User: The target is the Holliday junction branch migration protein RuvA from Gammaproteobacteria.

Target sequence: MISFIKGVLIEKDPTALLIDVNGIGYEVFVPMTTFYTLGDIDSQVSLYTHFVVREDAQQLYGFKSKVDKKVFQELIKVNGIGARTAIAILSGMDSKTLLHCIENKDYALLATVPGIGKKTAERLVYLYKT

Starting minibinder: DLRLLRRLLRRAVREVRRMIREGKVSPEAEREIRRLLRKALRALRKFARTSDPAKRQQARLAFYTYIGMVLDVLEEEEDEEDDDD

Predicted structure:
Amino acid sequence: MISFIKGVLIEKDPTALLIDVNGIGYEVFVPMTTFYTLGDIDSQVSLYTHFVVREDAQQLYGFKSKVDKKVFQELIKVNGIGARTAIAILSGMDSKTLLHCIENKDYALLATVPGIGKKTAERLVYLYKT
Amino acid sequence: DLRLLRRLLRRAVREVRRMIREGKVSPEAEREIRRLLRKALRALRKFARTSDPAKRQQARLAFYTYIGMVLDVLEEEEDEEDDDD
Repeated sequence: MISFIKGVLIEKDPTALLIDVNGIGYEVFVPMTTFYTLGDIDSQVSLYTHFVVREDAQQLYGFKSKVDKKVFQELIKVNGIGARTAIAILSGMDSKTLLHCIENKDYALLATVPGIGKKTAERLVYLYKT
Repeated sequence: DLRLLRRLLRRAVREVRRMIREGKVSPEAEREIRRLLRKALRALRKFARTSDPAKRQQARLAFYTYIGMVLDVLEEEEDEEDDDD
């Protein structure tokens, strides 16, 4: 349950970061839209995070804004959209635009996203309400 | 921009090859990964040859998404192998 991370950027290798927090290195995966906002190595970085615990893996996903994080969390609720796919979608599409499409049930625009067909778009809208 | 996309493709391919060598990828997953990588490459080629900003953006989105799907398939395969006792 890591919801925020603040530290020094040690490695910056798309789409992964290594962030030093008082001597502890965290690998954080970010959308390219967040990646491009970061400074150089040794600069300070502050991200909202989503922590995923799998059977033999623990993964940290980072976002520059709460809207980005919220959209990520809505995307991964849908069967067929994994965390890496959700990061990729947010790497190529603005999160506010995507959220707006979900809120307004714009199935046609949602279905233009690779990996989001008509069925998936409908499921995404249904799950958003809950 | 094109250099970054090519680097991301090379990295994904390297990771796929590593997991295949380690015997961690089922034949079914390998088939799906191959399909997704072909789509990613097609998107990359479209990005490289298209000058219209909107079409370039769509090609980039497609590329990112297909690469993300490859990585998700790899992570599912790693989890299933570790589930075996």

All structures and binding effects here are computed, not measured.

What do Arg11→Tyr, Ala62→Asn and Asp82→Asn do to the binder? Arg11 forms a salt bridge with target Asp13 and hydrogen-bonds to the Pro14 backbone. Ala62 rests on target Pro114, and Asp82 against target Asp56.

Advisor: Predicted affinity increases greatly, and this mutant becomes the reference. Tyr11 lies on target Thr15, Asn62 stays on Pro114, and Asn82 hydrogen-bonds to Asp56. Replacing repulsion between acids with a hydrogen bond plausibly helps, though no change is tested alone.

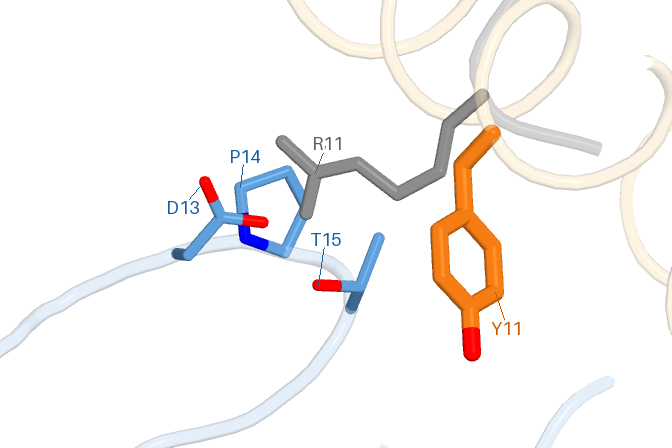
Arg11→Tyr near target Asp13, Pro14 and Thr15, with the old side chain gray, the new one orange and target residues blue. Each close-up shows one of several predicted models, with close polar atoms joined by dashes; some don't hold up in repeat predictions, and the text doesn't count them.

User: What about Asp1→Glu, Gln58→Thr and Leu61→Gln? Asp1 hydrogen-bonds to target Tyr36, and Gln58 to the Thr112 backbone. Leu61 contacts target Ile89, Gly92, Met93 and Val113.

Advisor: The combination is predicted to be strongly deleterious. Glu1 only grazes Tyr36, and Thr58 has no stable partner. Gln61 bonds to the Met93 backbone but leaves Ile89 and Val113, suggesting that a polar group suits this hydrophobic patch poorly.

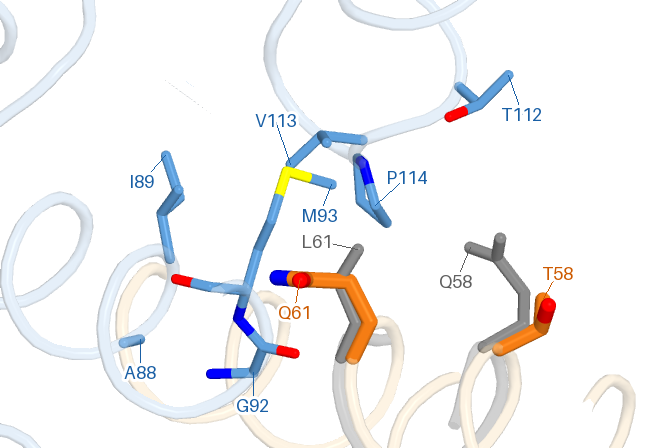
Leu61→Gln and Gln58→Thr near target Ile89, Gly92, Met93, Thr112 and Val113.

User: And Thr65→Val with Leu71→Tyr? In the binder's third helix, Thr65 touches target Pro114 and Leu71 leans on target Arg84.

Advisor: Predicted affinity increases, so both changes join the reference. Val65 contacts target Ala88 and Ile89 as well as Pro114, while Tyr71 stays on Arg84. Valine has threonine's shape with a methyl replacing the hydroxyl, which probably suits these nonpolar neighbors, though Tyr71 may also contribute.

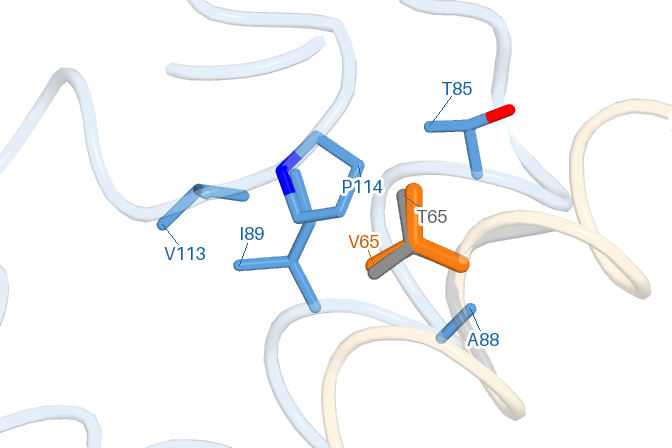
Thr65→Val among target Ala88, Ile89 and Pro114.

User: How does Gly68→Arg with Tyr71→Asn fare? Gly68 brushes target Arg84, Thr85 and Ala88, and Tyr71 lies against Arg84.

Advisor: Predicted affinity decreases sharply, and the binder cannot be placed reliably. Arginine may crowd this close approach and repel Arg84, while asparagine offers less packing surface than tyrosine.

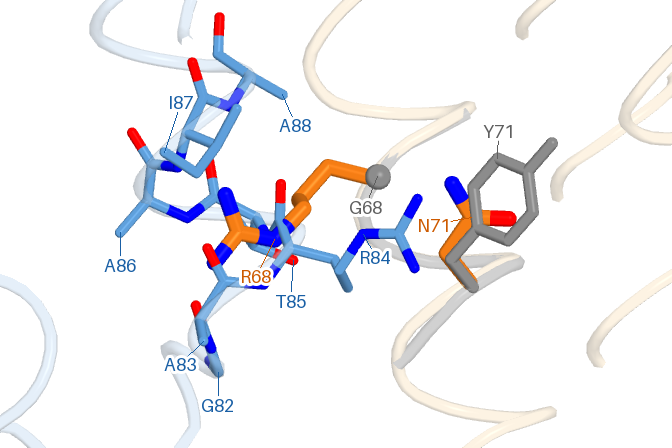
Tyr71→Asn and Gly68→Arg, laid onto the reference pose, near target Arg84, Thr85 and Ala88.

User: What about Leu4→Met and Leu8→Met in the first helix? Leu4 contacts target Pro14 and Met32, while Leu8 just reaches Pro14.

Advisor: These are predicted to be neutral, so the reference stands. Met4 adds target Phe35 and Met8 settles on Pro14, but binder Arg7 leaves that proline. This patch seems to accept either hydrophobic side chain.

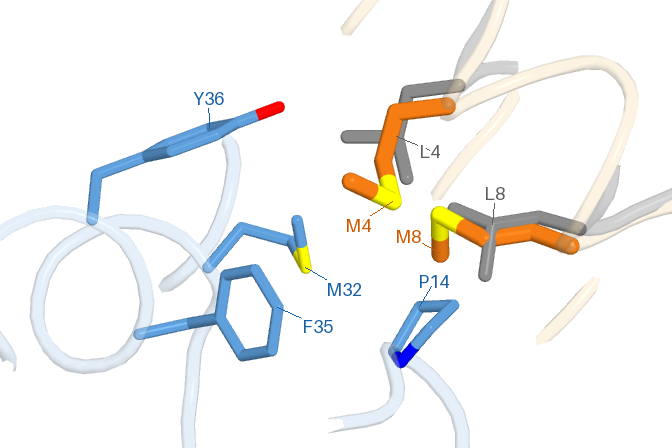
Leu4→Met and Leu8→Met near target Pro14, Met32 and Phe35.

User: Suppose Leu8→Met comes with Asp83→Ala. Leu8 skims target Pro14, and Asp83 sits near the like-charged target Glu55.

Advisor: Predicted affinity is about the same, and neither change is kept. Met8 again gains Pro14 as binder Arg7 loses it. Ala83 removes a repulsion, but that may matter little at the helix's end.

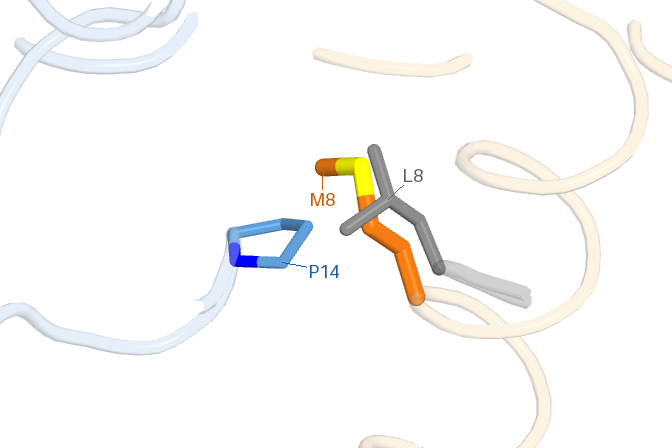
Leu8→Met beside target Pro14.

User: And Tyr11→Gln with Glu76→Arg? In the current reference, Tyr11 hydrogen-bonds to target Asp13 and covers Thr15. Glu76 has no lasting contact.

Advisor: This mutant is predicted to be neutral and is not adopted. Gln11 hardly meets either residue, and Arg76 finds no partner. Binder Arg7 gains a salt bridge to Asp13, perhaps compensating.

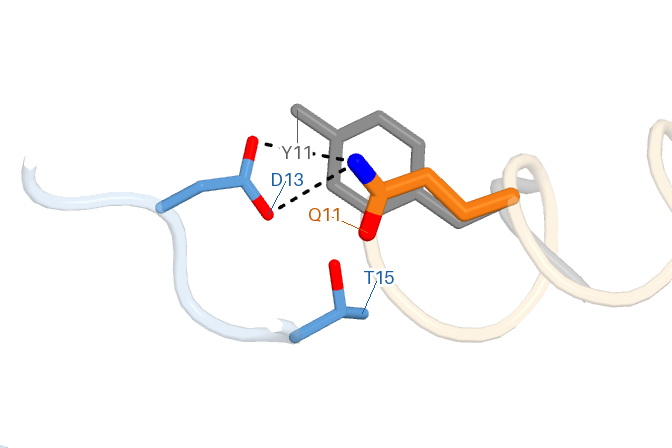
Tyr11→Gln near target Asp13 and Thr15.

User: What follows from Asp1→Glu with Leu4→Met? Asp1 now has no regular partner, and Leu4 rests on target Pro14 and Met32.

Advisor: Predicted affinity barely moves, leaving the reference in place. Glu1 stays free and Met4 keeps both contacts, as might be expected of such conservative changes.

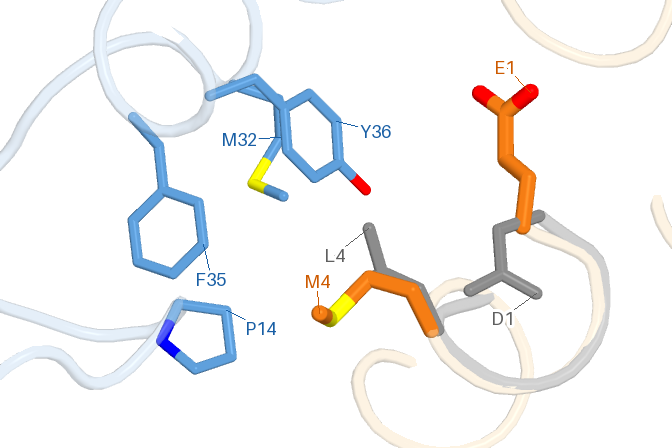
Leu4→Met and Asp1→Glu near target Pro14, Met32 and Tyr36.

User: What about Val65→Phe and Asp72→Gly? Val65 meets target Ala88, Ile89 and Pro114. Asp72 hydrogen-bonds to the backbone of target Gly82, Arg84 and Thr85, and to Thr85's side chain.

Advisor: They are predicted to be highly deleterious, with no dependable binding mode. Phenylalanine may be too large for valine's space. Glycine removes a carboxylate at the start of a target helix, where exposed backbone NH groups favor a negative charge. Either could be responsible.

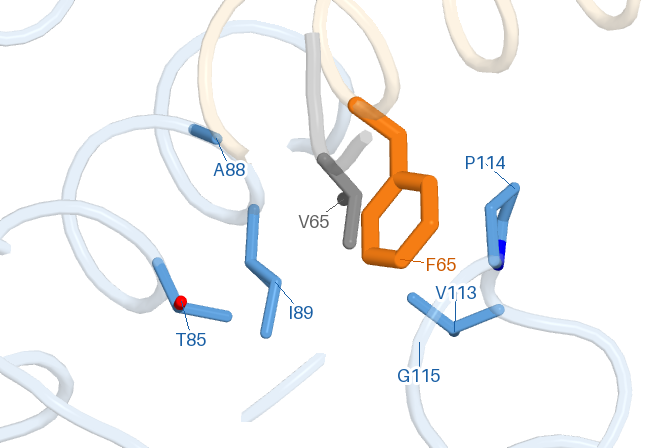
Val65→Phe among target Ala88, Ile89 and Pro114.

User: How about Gln58→Glu and Glu78→Asp? Gln58 hydrogen-bonds to the backbone of target Thr112, and Glu78 pairs with target Arg54.

Advisor: Predicted affinity decreases. Neither new residue holds a contact. Glutamate lacks glutamine's hydrogen-bond donor, and aspartate is probably too short to reach Arg54.

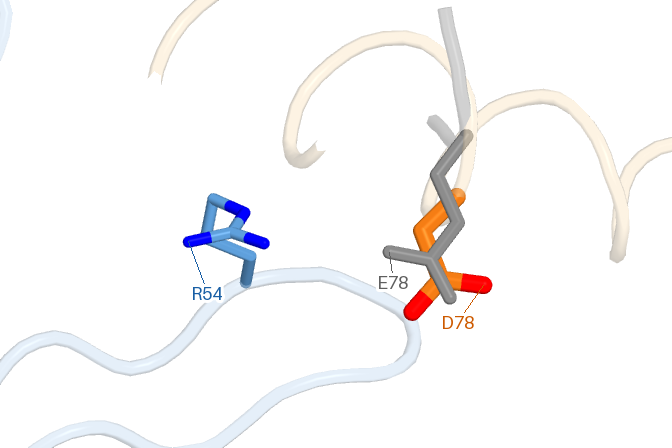
Glu78→Asp near target Arg54.

User: And Asp72→Thr with Asp83→Lys? Asp72 binds the target backbone at Gly82, Arg84 and Thr85, while Asp83 neighbors target Glu55.

Advisor: A large decrease in affinity is predicted. Thr72 keeps a hydrogen bond to Thr85 but loses the backbone network, and binder Met69 loses its own bond to Thr85. Lys83 rests against Glu55. Since position 83 tolerated alanine, losing Asp72 is the likelier cause.

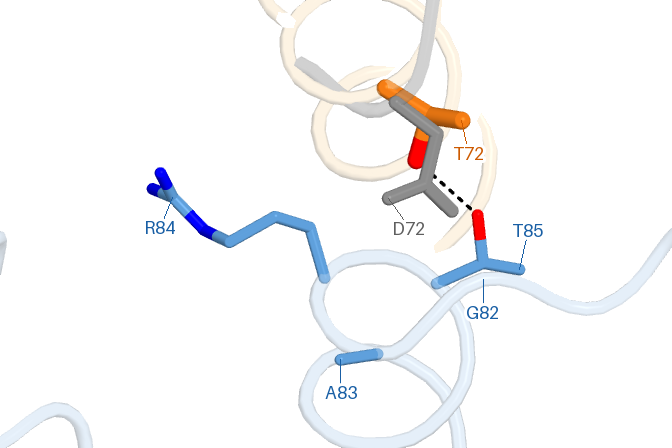
Asp72→Thr beside target Gly82, Arg84 and Thr85.

User: What happens with Asp1→Glu, Tyr11→Gln and Asp79→Ala? Asp1 is free, Tyr11 contacts target Asp13 and Thr15, and Asp79 forms a salt bridge with target Arg54.

Advisor: This set is predicted to be deleterious. Glu1 and Gln11 make only glancing contacts. Ala79 loses Arg54, and binder Glu75 and Glu78 also give up contacts with it. The first two changes appeared in neutral mutants, which points toward Asp79→Ala.

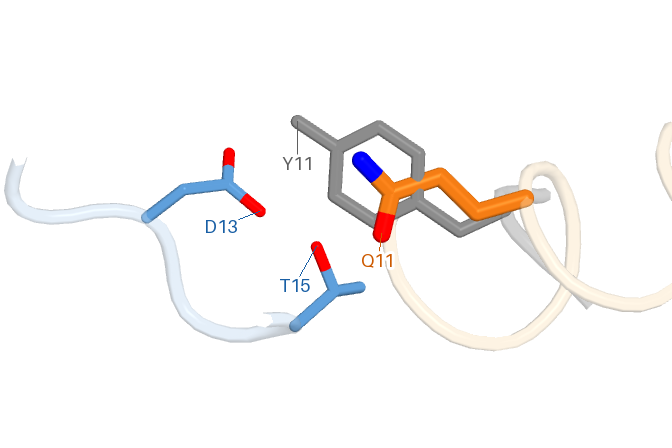
Tyr11→Gln near target Asp13 and Thr15.

User: What about Met69→Ala and Asp72→Leu? Met69's backbone hydrogen-bonds to target Thr85, next to Asp72's bonds with Gly82, Arg84 and Thr85.

Advisor: Predicted affinity decreases steeply, and no convincing complex emerges. Leucine resembles aspartate in shape but cannot accept those hydrogen bonds, a likely cause. Alanine's share is unclear.

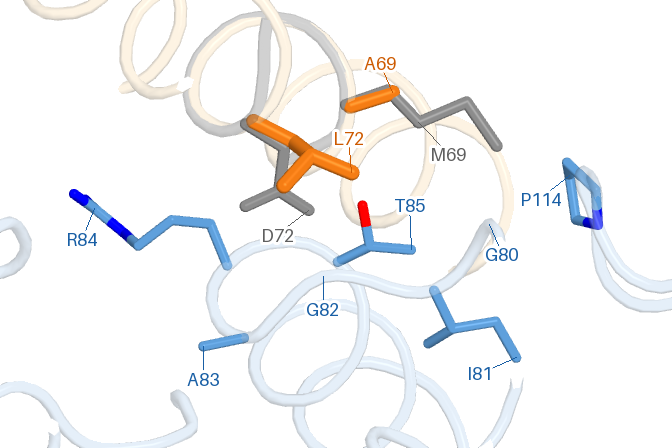
Asp72→Leu and Met69→Ala, laid onto the reference pose, near target Gly82, Arg84 and Thr85.

User: And Asn62→Lys, Asp72→Ala and Glu75→Leu? Asn62 touches target Pro114, and Asp72 binds the target's Gly82–Thr85 stretch. Glu75 forms salt bridges with target Arg54 and Arg84 and hydrogen-bonds to Gln59.

Advisor: Together they are predicted to be severely deleterious, leaving the binder's position uncertain. Removing both acids probably strips away the polar core of the interface. Lys62's effect cannot be separated out.

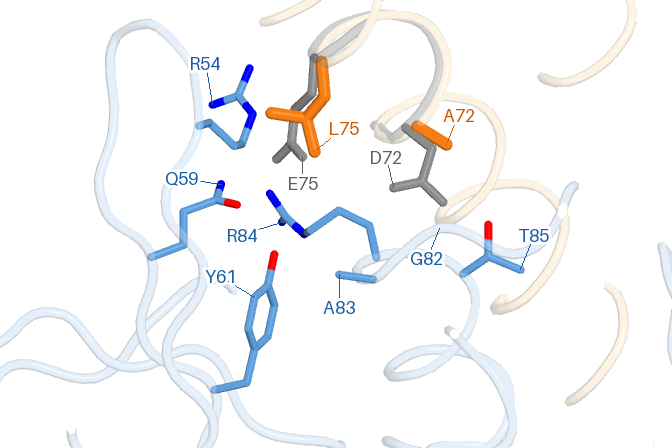
Glu75→Leu and Asp72→Ala, laid onto the reference pose, near target Arg54, Gln59, Arg84 and Thr85.

User: How do Leu61→Asn, Glu78→Gly and Asp79→Lys fare? Leu61 now lies on target Gly92 and Val113, and both acids pair with target Arg54.

Advisor: Predicted affinity decreases substantially. Asn61 bonds to the Gly92 backbone but leaves Val113, Gly78 loses its partner, and Lys79 puts a positive charge beside Arg54. Lost hydrophobic contact and charge repulsion may both contribute.

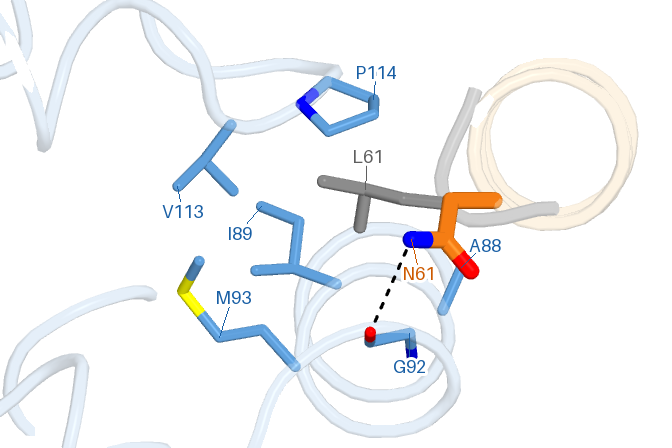
Leu61→Asn near target Gly92, Met93 and Val113.

User: What about Tyr64→Pro with Val65→Leu? Tyr64 spans target Met32, Ala88, Ser91 and Gly92, while Val65 meets Ala88, Ile89 and Pro114.

Advisor: The pair is predicted to be very deleterious, and no trustworthy pose is found. Proline removes a broad aromatic contact and probably distorts the helix, so this says little about leucine's fit.

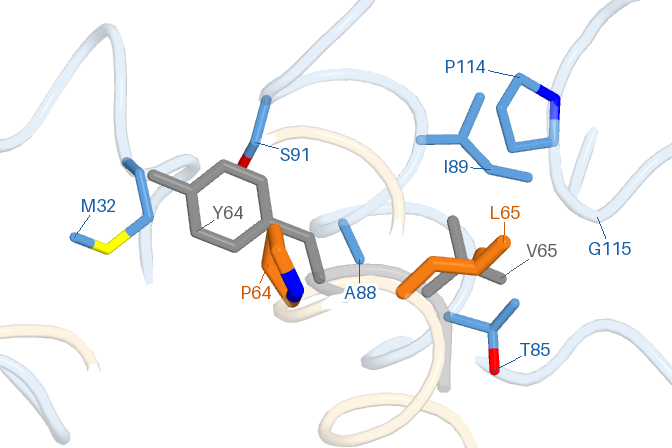
Val65→Leu and Tyr64→Pro near target Met32, Ala88, Ile89, Ser91 and Pro114.

User: And Gly68→Tyr with Glu75→Tyr? Gly68 passes close to target Arg84, Thr85 and Ala88, and Glu75 engages target Arg54, Gln59 and Arg84.

Advisor: Here predicted affinity decreases greatly, with no well-defined complex. Like arginine, tyrosine may be too bulky at position 68, and Tyr75 cannot form salt bridges.

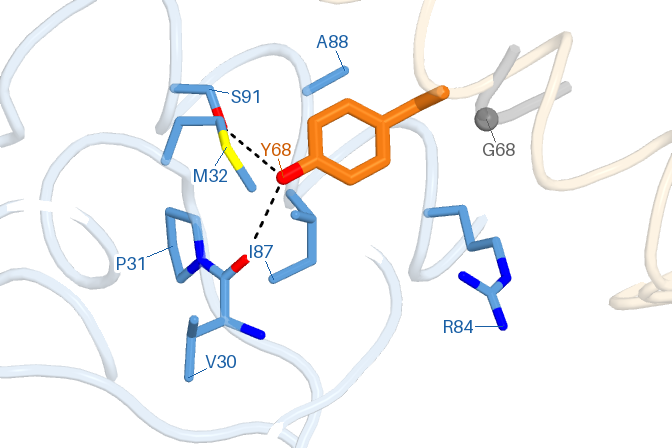
Gly68→Tyr near target Met32, Arg84 and Ala88.

User: Which design is best overall, and what does this target want?

Advisor: The best carries Arg11→Tyr, Ala62→Asn, Thr65→Val, Leu71→Tyr and Asp82→Asn. Its interface is confidently modelled, with predicted affinity far above the start.

Final sequence: DLRLLRRLLRYAVREVRRMIREGKVSPEAEREIRRLLRKALRALRKFARTSDPAKRQQARLNFYVYIGMVYDVLEEEEDEENDDD

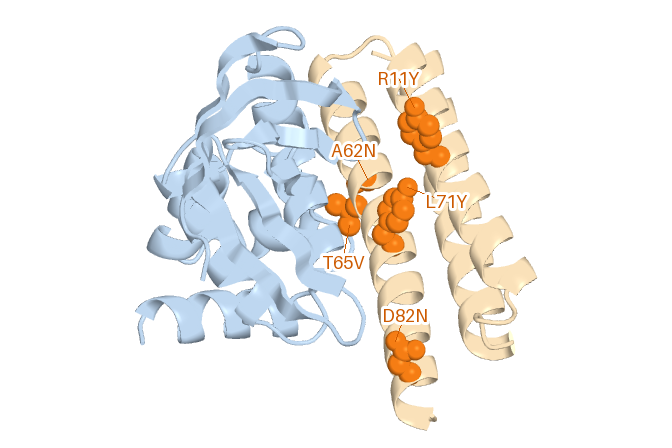
The final complex, with the target pale blue, the binder pale orange and side chains that differ from the start as orange spheres.

The predictions favor an interface carried by the binder's third helix, though every mutant combines changes, so individual roles are inferred. Its polar section wants Asp72 against the backbone of target Gly82, Arg84 and Thr85, Glu75 between target Arg54 and Arg84, and Glu78 and Asp79 beside Arg54. Neutral Asn82 appears to suit target Asp56.

Nonpolar contact is favored from Leu61, Tyr64 and Val65 across target Met32, Ala88, Ile89, Gly92, Val113 and Pro114, and from Tyr71 on target Arg84. A hydrogen-bond donor such as Gln58 suits the target's Thr112 backbone. Binder positions 1, 4, 8, 11, 76 and 83 look more tolerant.

The predictions argue against replacing Asp72, removing or reversing the negative charges facing the target's arginines, polar residues at 61, proline at 64, and bulk at Gly68 or possibly Val65.